The target was an ester cyclase from the SAR202 cluster, possibly a single domain of it: MSEENKAIARRWNRIFEGQASEADAIIAPNIVYHDAPPGIPAGPEGVKAWAAMFEPLAGMRVEDEFYIAEGDIVIGRFVGKATHSNEFTGVPATGNQISVSGVNIFRISGGKIVEHWVNYDAMGLMQQIGAIPDSG

The starting binder was a nanobody, numbered here sequentially along its chain: QVQLQESGGGLVQAGGSLRLSCAASGSTFGAFDMGWYRQAPGKQRELVAHSFGRDVTFYADSVKGRFTISRDNAKNTVYLQMNSLKPEDTAVYYCNAVRMNPFGGYDEYWGQGTQVTVSS

Folding the sequences together gives this model.
Amino acid sequence: MSEENKAIARRWNRIFEGQASEADAIIAPNIVYHDAPPGIPAGPEGVKAWAAMFEPLAGMRVEDEFYIAEGDIVIGRFVGKATHSNEFTGVPATGNQISVSGVNIFRISGGKIVEHWVNYDAMGLMQQIGAIPDSG
Amino acid sequence: QVQLQESGGGLVQAGGSLRLSCAASGSTFGAFDMGWYRQAPGKQRELVAHSFGRDVTFYADSVKGRFTISRDNAKNTVYLQMNSLKPEDTAVYYCNAVRMNPFGGYDEYWGQGTQVTVSS
Repeated sequence: MSEENKAIARRWNRIFEGQASEADAIIAPNIVYHDAPPGIPAGPEGVKAWAAMFEPLAGMRVEDEFYIAEGDIVIGRFVGKATHSNEFTGVPATGNQISVSGVNIFRISGGKIVEHWVNYDAMGLMQQIGAIPDSG
Repeated sequence: QVQLQESGGGLVQAGGSLRLSCAASGSTFGAFDMGWYRQAPGKQRELVAHSFGRDVTFYADSVKGRFTISRDNAKNTVYLQMNSLKPEDTAVYYCNAVRMNPFGGYDEYWGQGTQVTVSS
């Protein structure tokens, strides 16, 4: 059960690597996205839309560092890596390599994700693309 | 600070067409995912159409096939082409813009709204 739930959580990251059809298999129609952008569609289409926002960052890979599971909750630490090869958040391409860590939290029921939370280093992302100054 | 200004609303007979425009100022337009919401009297604001990234577009079921969202980055403008209008499309239409912020959330901006009235 917990290993099955961790396997489902790993597939979430593949959607952001361009495997959008994974959403149809792992996302519940009634999913609650706690930290998603306003205006995304309900259900599996929501995470597909969310992933599309990152298309300007080329070669997206999301490395799974470790997972912890208890009951129906899975927590996964990840590192997202990409190249800033297109305009992103209004910032012209820099060619910079990007590496940003974060934590996903999932509630899984019936083999599908029913709730999702995320925190990630958005400030670090903006610094690496040159949108804001490095902390020094 | 981002400002959104809608235009193109008005009175139109059922079956007619209108094209709404939303011009953005005060920041780079290309950073936003943009869309349109509407609010009829006594009802909650509802999503009508929204674009995300380069290729993803969402339409409410009630407008699919009749409404088209499009974008002109050179003019910092998003459009809603509304064809085959029905009285139930009567509402105030609001432009919406969303972007990531460095604190892990999203900045969300709204226009003031433009009235669309469809007479039978």

All structures were predicted, and the effect of each change was inferred from those predictions rather than measured.

## Design 1: T28K

Thr28, in the binder's CDR1, had no steady target contact. Replacing it with lysine was expected to make little difference, so the starting sequence remained the working design. Lys28 also found no partner, and binder Ala31 lost contact with target Thr89.

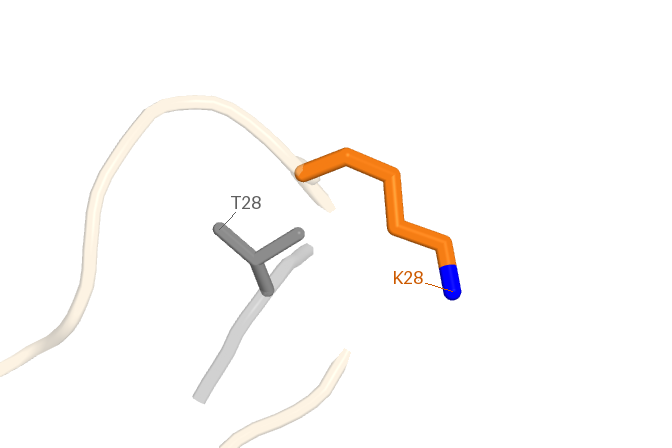
T28K, with the old binder overlaid on the new pose, the old side chain gray, the new one orange and no target residue (blue elsewhere) near enough to draw. Only one of the repeated predictions is pictured each time, with dashes for its possible hydrogen bonds; the discussion ignores those that don't recur across predictions.

## Design 2: G30S

Nearby Gly30 likewise lacked a steady contact. Serine was expected to help and entered the working design. Its hydroxyl offered a donor that glycine's bare backbone could not extend outward, and a new hydrogen bond to target Glu87 probably explained the gain.

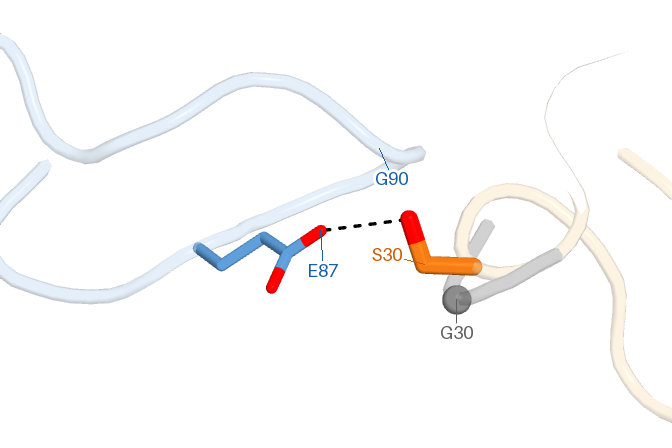
G30S beside target Glu87 and Gly90.

## Design 3: P102R

Pro102 in CDR3 lay against target Met123, Met126 and Ile132, with a backbone hydrogen bond to Met123. Arginine was expected to hurt, and proline stayed. Arg102 retained only the Met126 contact, suggesting that proline's rigid ring helped shape the loop against this nonpolar patch.

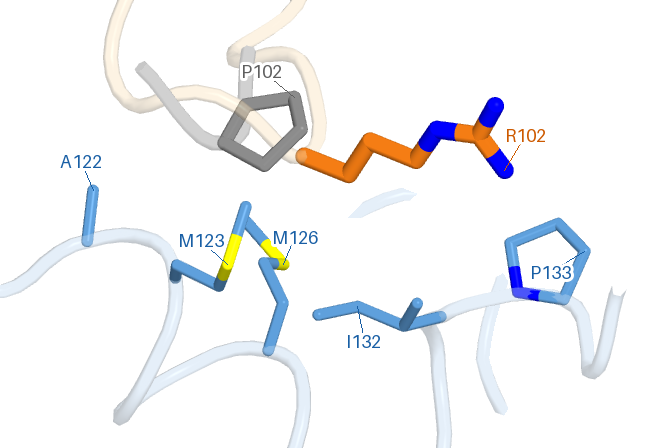
P102R near target Met123, Met126 and Ile132.

## Design 4: F58W

Phe58 in CDR2 rested on target Pro41. Tryptophan was expected neither to help nor to hurt and was not adopted. It covered the same proline, while binder Arg54 gained a salt bridge to target Glu55. Either aromatic ring apparently served.

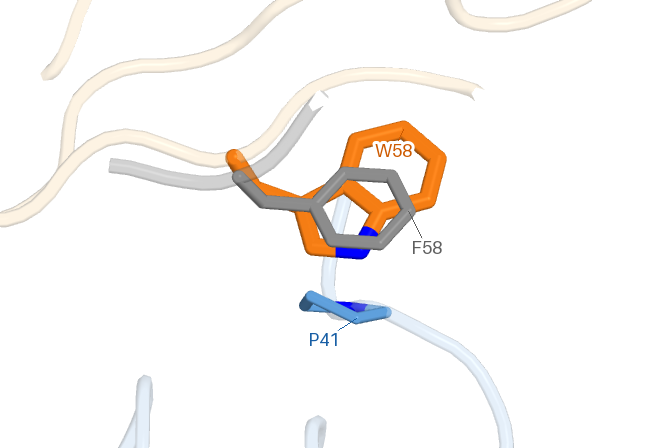
F58W at target Pro41.

## Design 5: A31Y

Tyrosine replaced CDR1 Ala31, which sat against target Thr89. The change was expected to hurt and was dropped. Tyr31 only grazed target Glu87, Thr89 and Gly90, perhaps because its ring could not settle where a methyl group had fitted.

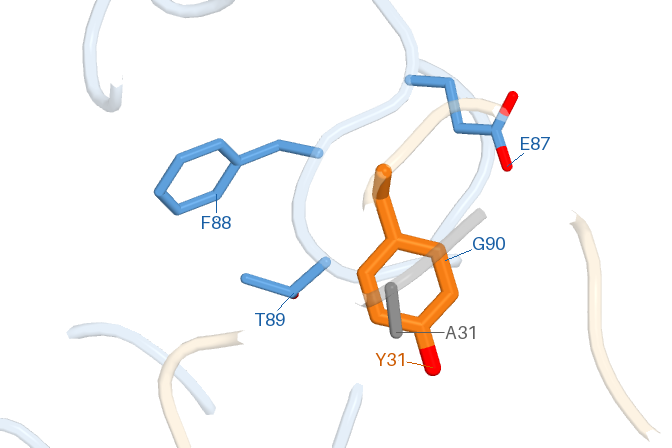
A31Y beside the target loop from Glu87 to Gly90.

## Design 6: D55S, F103R and Y106W

Asp55 in CDR2 had no steady contact, although it had started near the like-charged target Glu55. In CDR3, Phe103 touched target Met123, while Tyr106 lay against Ala36, Pro37 and Pro38 and hydrogen-bonded to Trp50. Together the changes were expected to help, and all three were carried forward.

Ser55 hydrogen-bonded to target Glu55, Trp106 spanned Pro37, Pro38, Met53 and Phe54, and Arg103 only brushed Met123. Binder Leu47 reached target Pro41, while Pro102 lost its hold on Met123. Removing a repelling charge and widening nonpolar coverage were both plausible benefits, but no change was tested alone.

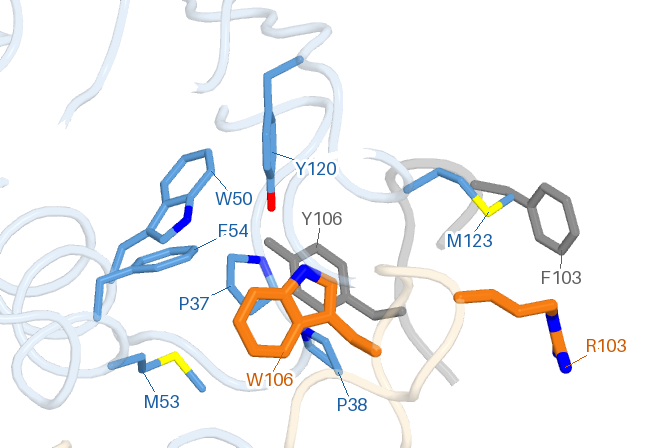
Y106W and F103R with target Pro37, Pro38, Met53, Phe54 and Met123.

## Design 7: A31L, G53R and W106Y

Binder Ala31 contacted target Thr89, Gly53 in CDR2 skimmed target Ala52 and Glu55, and Trp106 covered Pro37, Pro38, Met53 and Phe54. This combination was expected to hurt greatly and was discarded.

Leu31 shifted onto target Gly90, Arg53 scarcely met the loop from Glu87 to Thr89, and Tyr106 kept only the two prolines. Binder Ser30 also lost its bond to Glu87. Crowding at that loop and reduced coverage by the smaller ring could both have contributed.

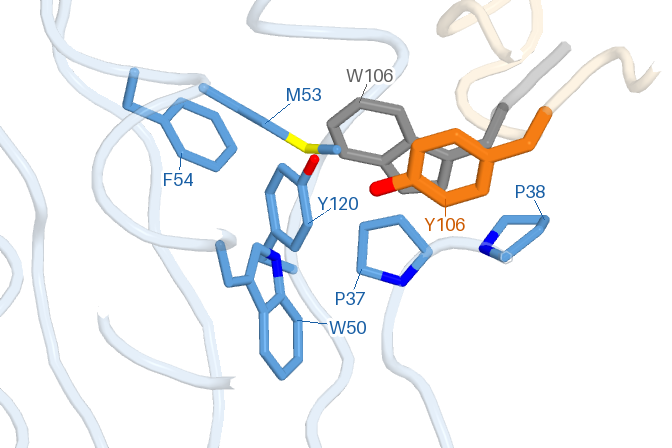
W106Y near target Pro37, Pro38, Met53 and Phe54.

## Design 8: D33Y and F52Y

Asp33 in CDR1 touched target Met53, and Phe52 in CDR2 lay across Ile40, Pro41, Ala49 and Met53. The two tyrosines were expected to help and joined the working design.

Both kept the earlier contacts and added a hydrogen bond to the target backbone, Tyr33 at Met53 and Tyr52 at Gly39. A ring tipped with a hydroxyl seemed to suit this nonpolar surface with its accessible backbone, although their separate contributions were unresolved.

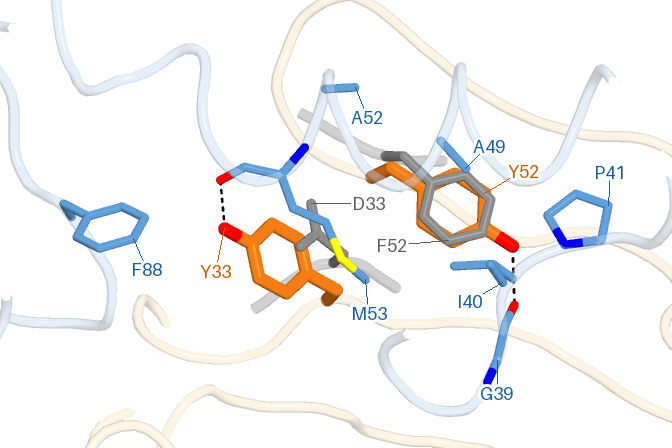
F52Y and D33Y with target Gly39, Ile40, Pro41, Ala49 and Met53.

## Design 9: F58S

Binder Phe58 now contacted both Pro41 and Glu45 of the target. Serine was expected to hurt substantially, so phenylalanine was retained. Ser58 hardly reached Pro41, and binder Leu47 lost that contact too. Since tryptophan had been tolerated, the position probably needed a broad ring over the proline.

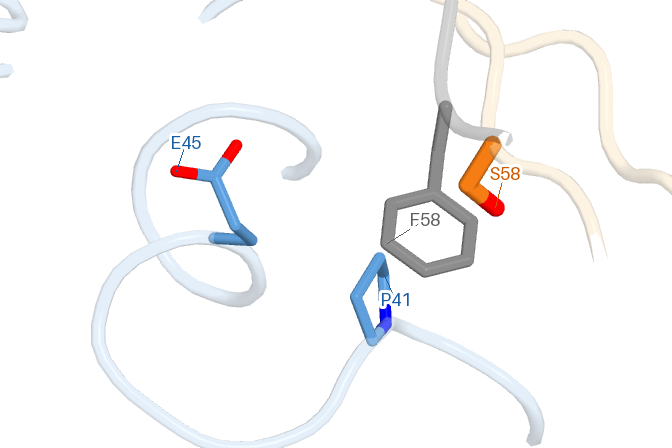
F58S beside target Pro41 and Glu45.

## Design 10: Y33W and S55Q

Binder Tyr33 touched target Met53 and bonded to its backbone, while Ser55 hydrogen-bonded to target Glu55. The pair of changes was expected to hurt and was set aside. Trp33 still lay against Met53, but Gln55 only grazed Glu55. Both hydrogen bonds had gone, and either loss might have been responsible.

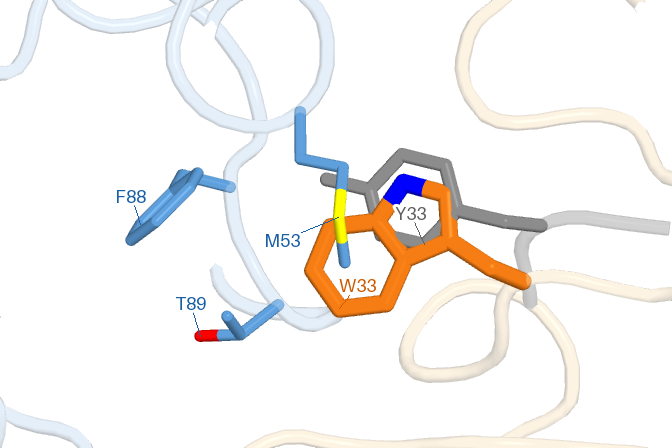
Y33W near target Met53, Phe88 and Thr89.

## Design 11: T28K

Lysine was tried again at binder Thr28, which now lightly touched target Gly90. Once more no appreciable effect was expected, and threonine stayed. This time Lys28 formed a salt bridge with target Glu87 and a hydrogen bond to the Gly90 backbone. These added contacts did not explain the unchanged outcome.

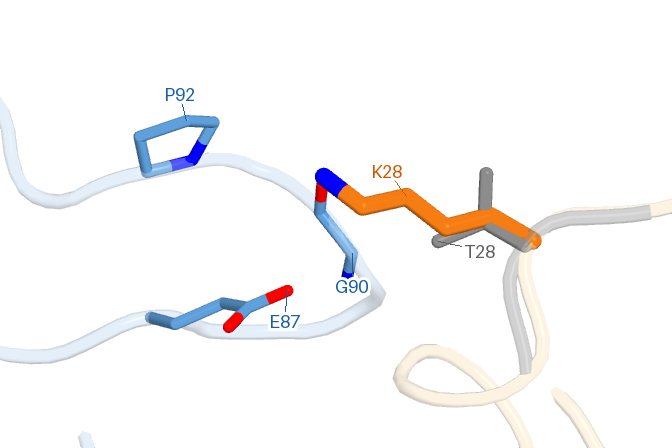
T28K with target Glu87, Gly90 and Pro92.

## Design 12: Y52N and E108S

Binder Tyr52 bonded to the target's Gly39 backbone and covered that residue along with Ile40, Pro41, Ala49 and Met53. Glu108 in CDR3 touched target Pro38. The changes were expected to hurt severely, and neither was kept.

Asn52 hydrogen-bonded instead to target Glu55 and the Ala52 backbone. Ser108 still met Pro38, but binder Val98 no longer did. Losing the ring's broad coverage was a likely cause, though the serine could not be excluded.

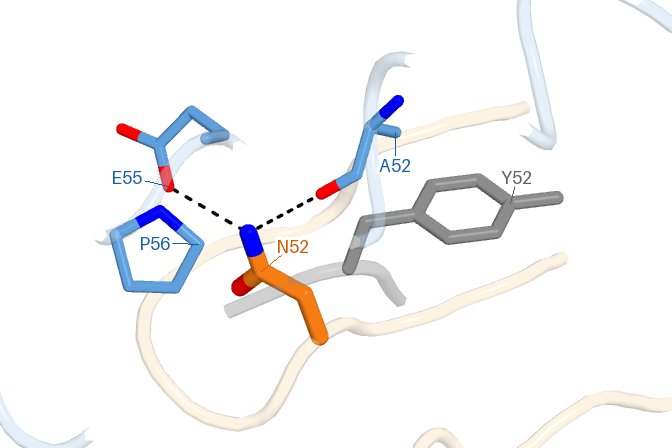
Y52N near target Ala52, Glu55 and Pro56, with the old binder overlaid on the new pose.

## Design 13: D107E

Asp107 in CDR3 made no steady contact with the target. Lengthening it to glutamate was expected to leave binding much the same, and the working design stood. Glu107 preserved the charge and, like its predecessor, had no lasting partner.

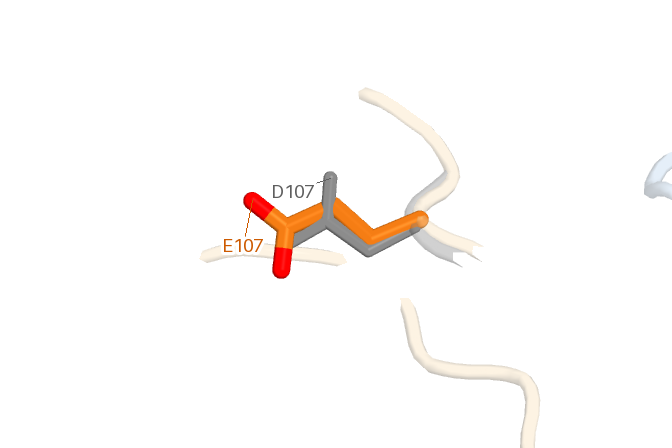
D107E, with no target residue close enough to draw.

## Design 14: V56A

Val56 in CDR2 rested against target Ala52. Trimming it to alanine was expected to have little effect, and valine was kept. Ala56 made only a glancing contact, and binder Ser55 lost its hydrogen bond to target Glu55, suggesting that neither interaction was essential.

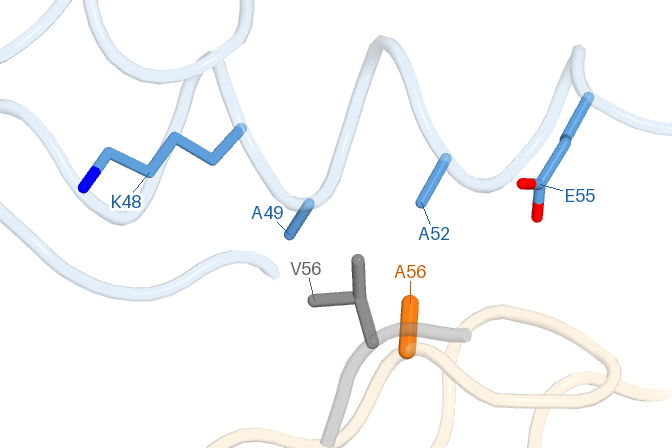
V56A beside target Lys48, Ala49, Ala52 and Glu55.

## Design 15: Y33R and Y52F

Binder Tyr33 and Tyr52 covered target Met53 and its surroundings, bonding to the backbone at Met53 and Gly39 respectively. Replacing both was expected to hurt greatly, so the tyrosines remained.

Arg33 left Met53 and bonded to the target's Pro38 backbone. Phe52, lacking the hydroxyl, lost Gly39 and Ile40, while binder Ser30 lost Glu87 and Trp106 lost Phe54. The result supported the value of the tyrosine pair without separating its members.

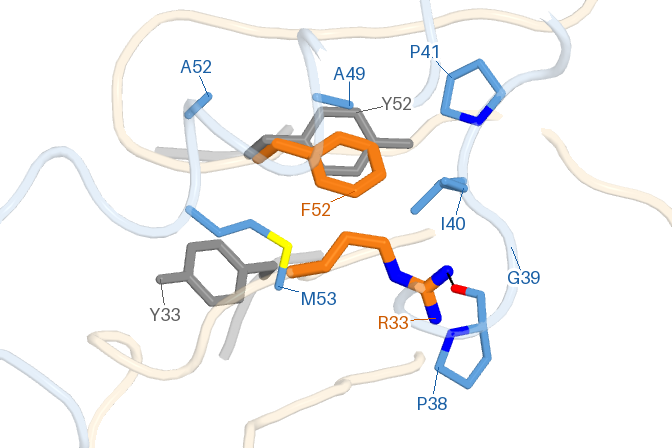
Y52F and Y33R with target Pro38, Gly39, Ile40, Pro41 and Met53.

## Design 16: A31N and E108F

Binder Ala31 sat against target Thr89, and Glu108 against Pro38. These two changes were expected to hurt considerably and were not retained.

Asn31 added a hydrogen bond to the target's Gly90 backbone, and Phe108 extended onto Gly39. However, binder Tyr52 lost its packing against Gly39, Val98 lost Pro38 and Trp106 lost Phe54. One or both larger residues may have displaced more useful contacts.

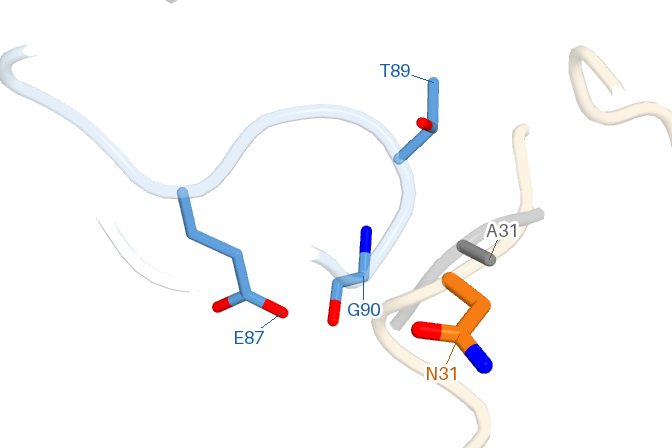
A31N beside target Glu87, Thr89 and Gly90.

## Design 17: P102I

Binder Pro102 by now only brushed target Met126 and Ile132. Isoleucine was expected to hurt, and proline was kept. Ile102 contacted Met126 and restored the backbone hydrogen bond to Met123, but Trp106 lost target Phe54, Leu47 lost Pro41 and Phe58 lost Glu45. As with arginine, removing proline may have disturbed the shape of CDR3.

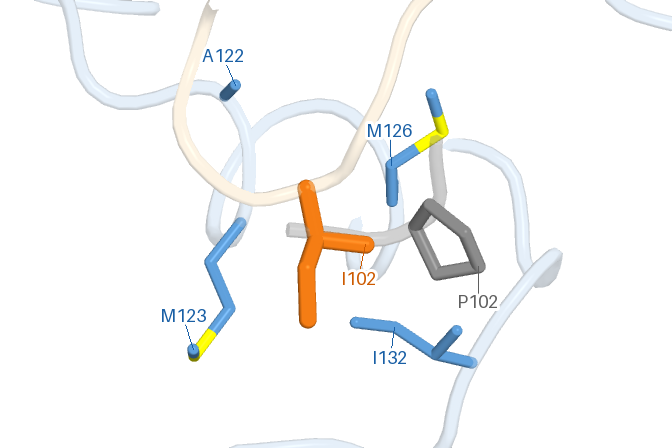
P102I near target Met123, Met126 and Ile132, with the old binder overlaid on the new pose.

## What the predictions favored

Design 8 was the best overall, carrying G30S, D33Y, F52Y, D55S, F103R and Y106W. Its interface was confidently modelled, and it was predicted to bind far better than the starting nanobody.

Its sequence was: QVQLQESGGGLVQAGGSLRLSCAASGSTFSAFYMGWYRQAPGKQRELVAHSYGRSVTFYADSVKGRFTISRDNAKNTVYLQMNSLKPEDTAVYYCNAVRMNPRGGWDEYWGQGTQVTVSS

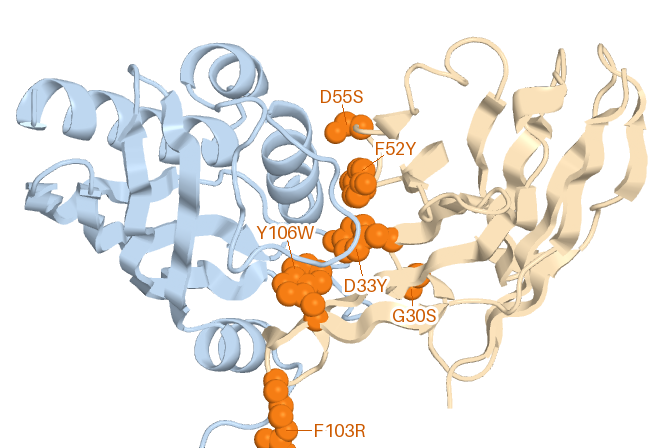
The final complex, with the target pale blue, the binder pale orange and the changed side chains as orange spheres.

The predictions favored aromatic coverage of the target's loop from Pro37 to Pro41 and the helix bearing Ala49, Met53 and Phe54. Binder Tyr33 and Tyr52 combined packing with backbone hydrogen bonds, Trp106 bridged loop and helix, and position 58 needed a ring over Pro41. Leu47, Val98 and Glu108 also lined the loop, while Met100 reached target Phe54, Phe88, Thr89 and Met126. The evidence at positions 33, 52 and 106 came only from combined changes.

Around this core, the predictions favored small residues, with serine at binder position 30 facing target Glu87, alanine at 31 against Thr89 and, less certainly, serine at 55 opposite Glu55. Proline was preferred at 102, whereas positions 28, 56 and 107 tolerated the changes tried. Designs fared worse when they enlarged residue 31, replaced Pro102 or gave up the interface rings for polar side chains, and extra hydrogen bonds did not compensate when the central packing was lost.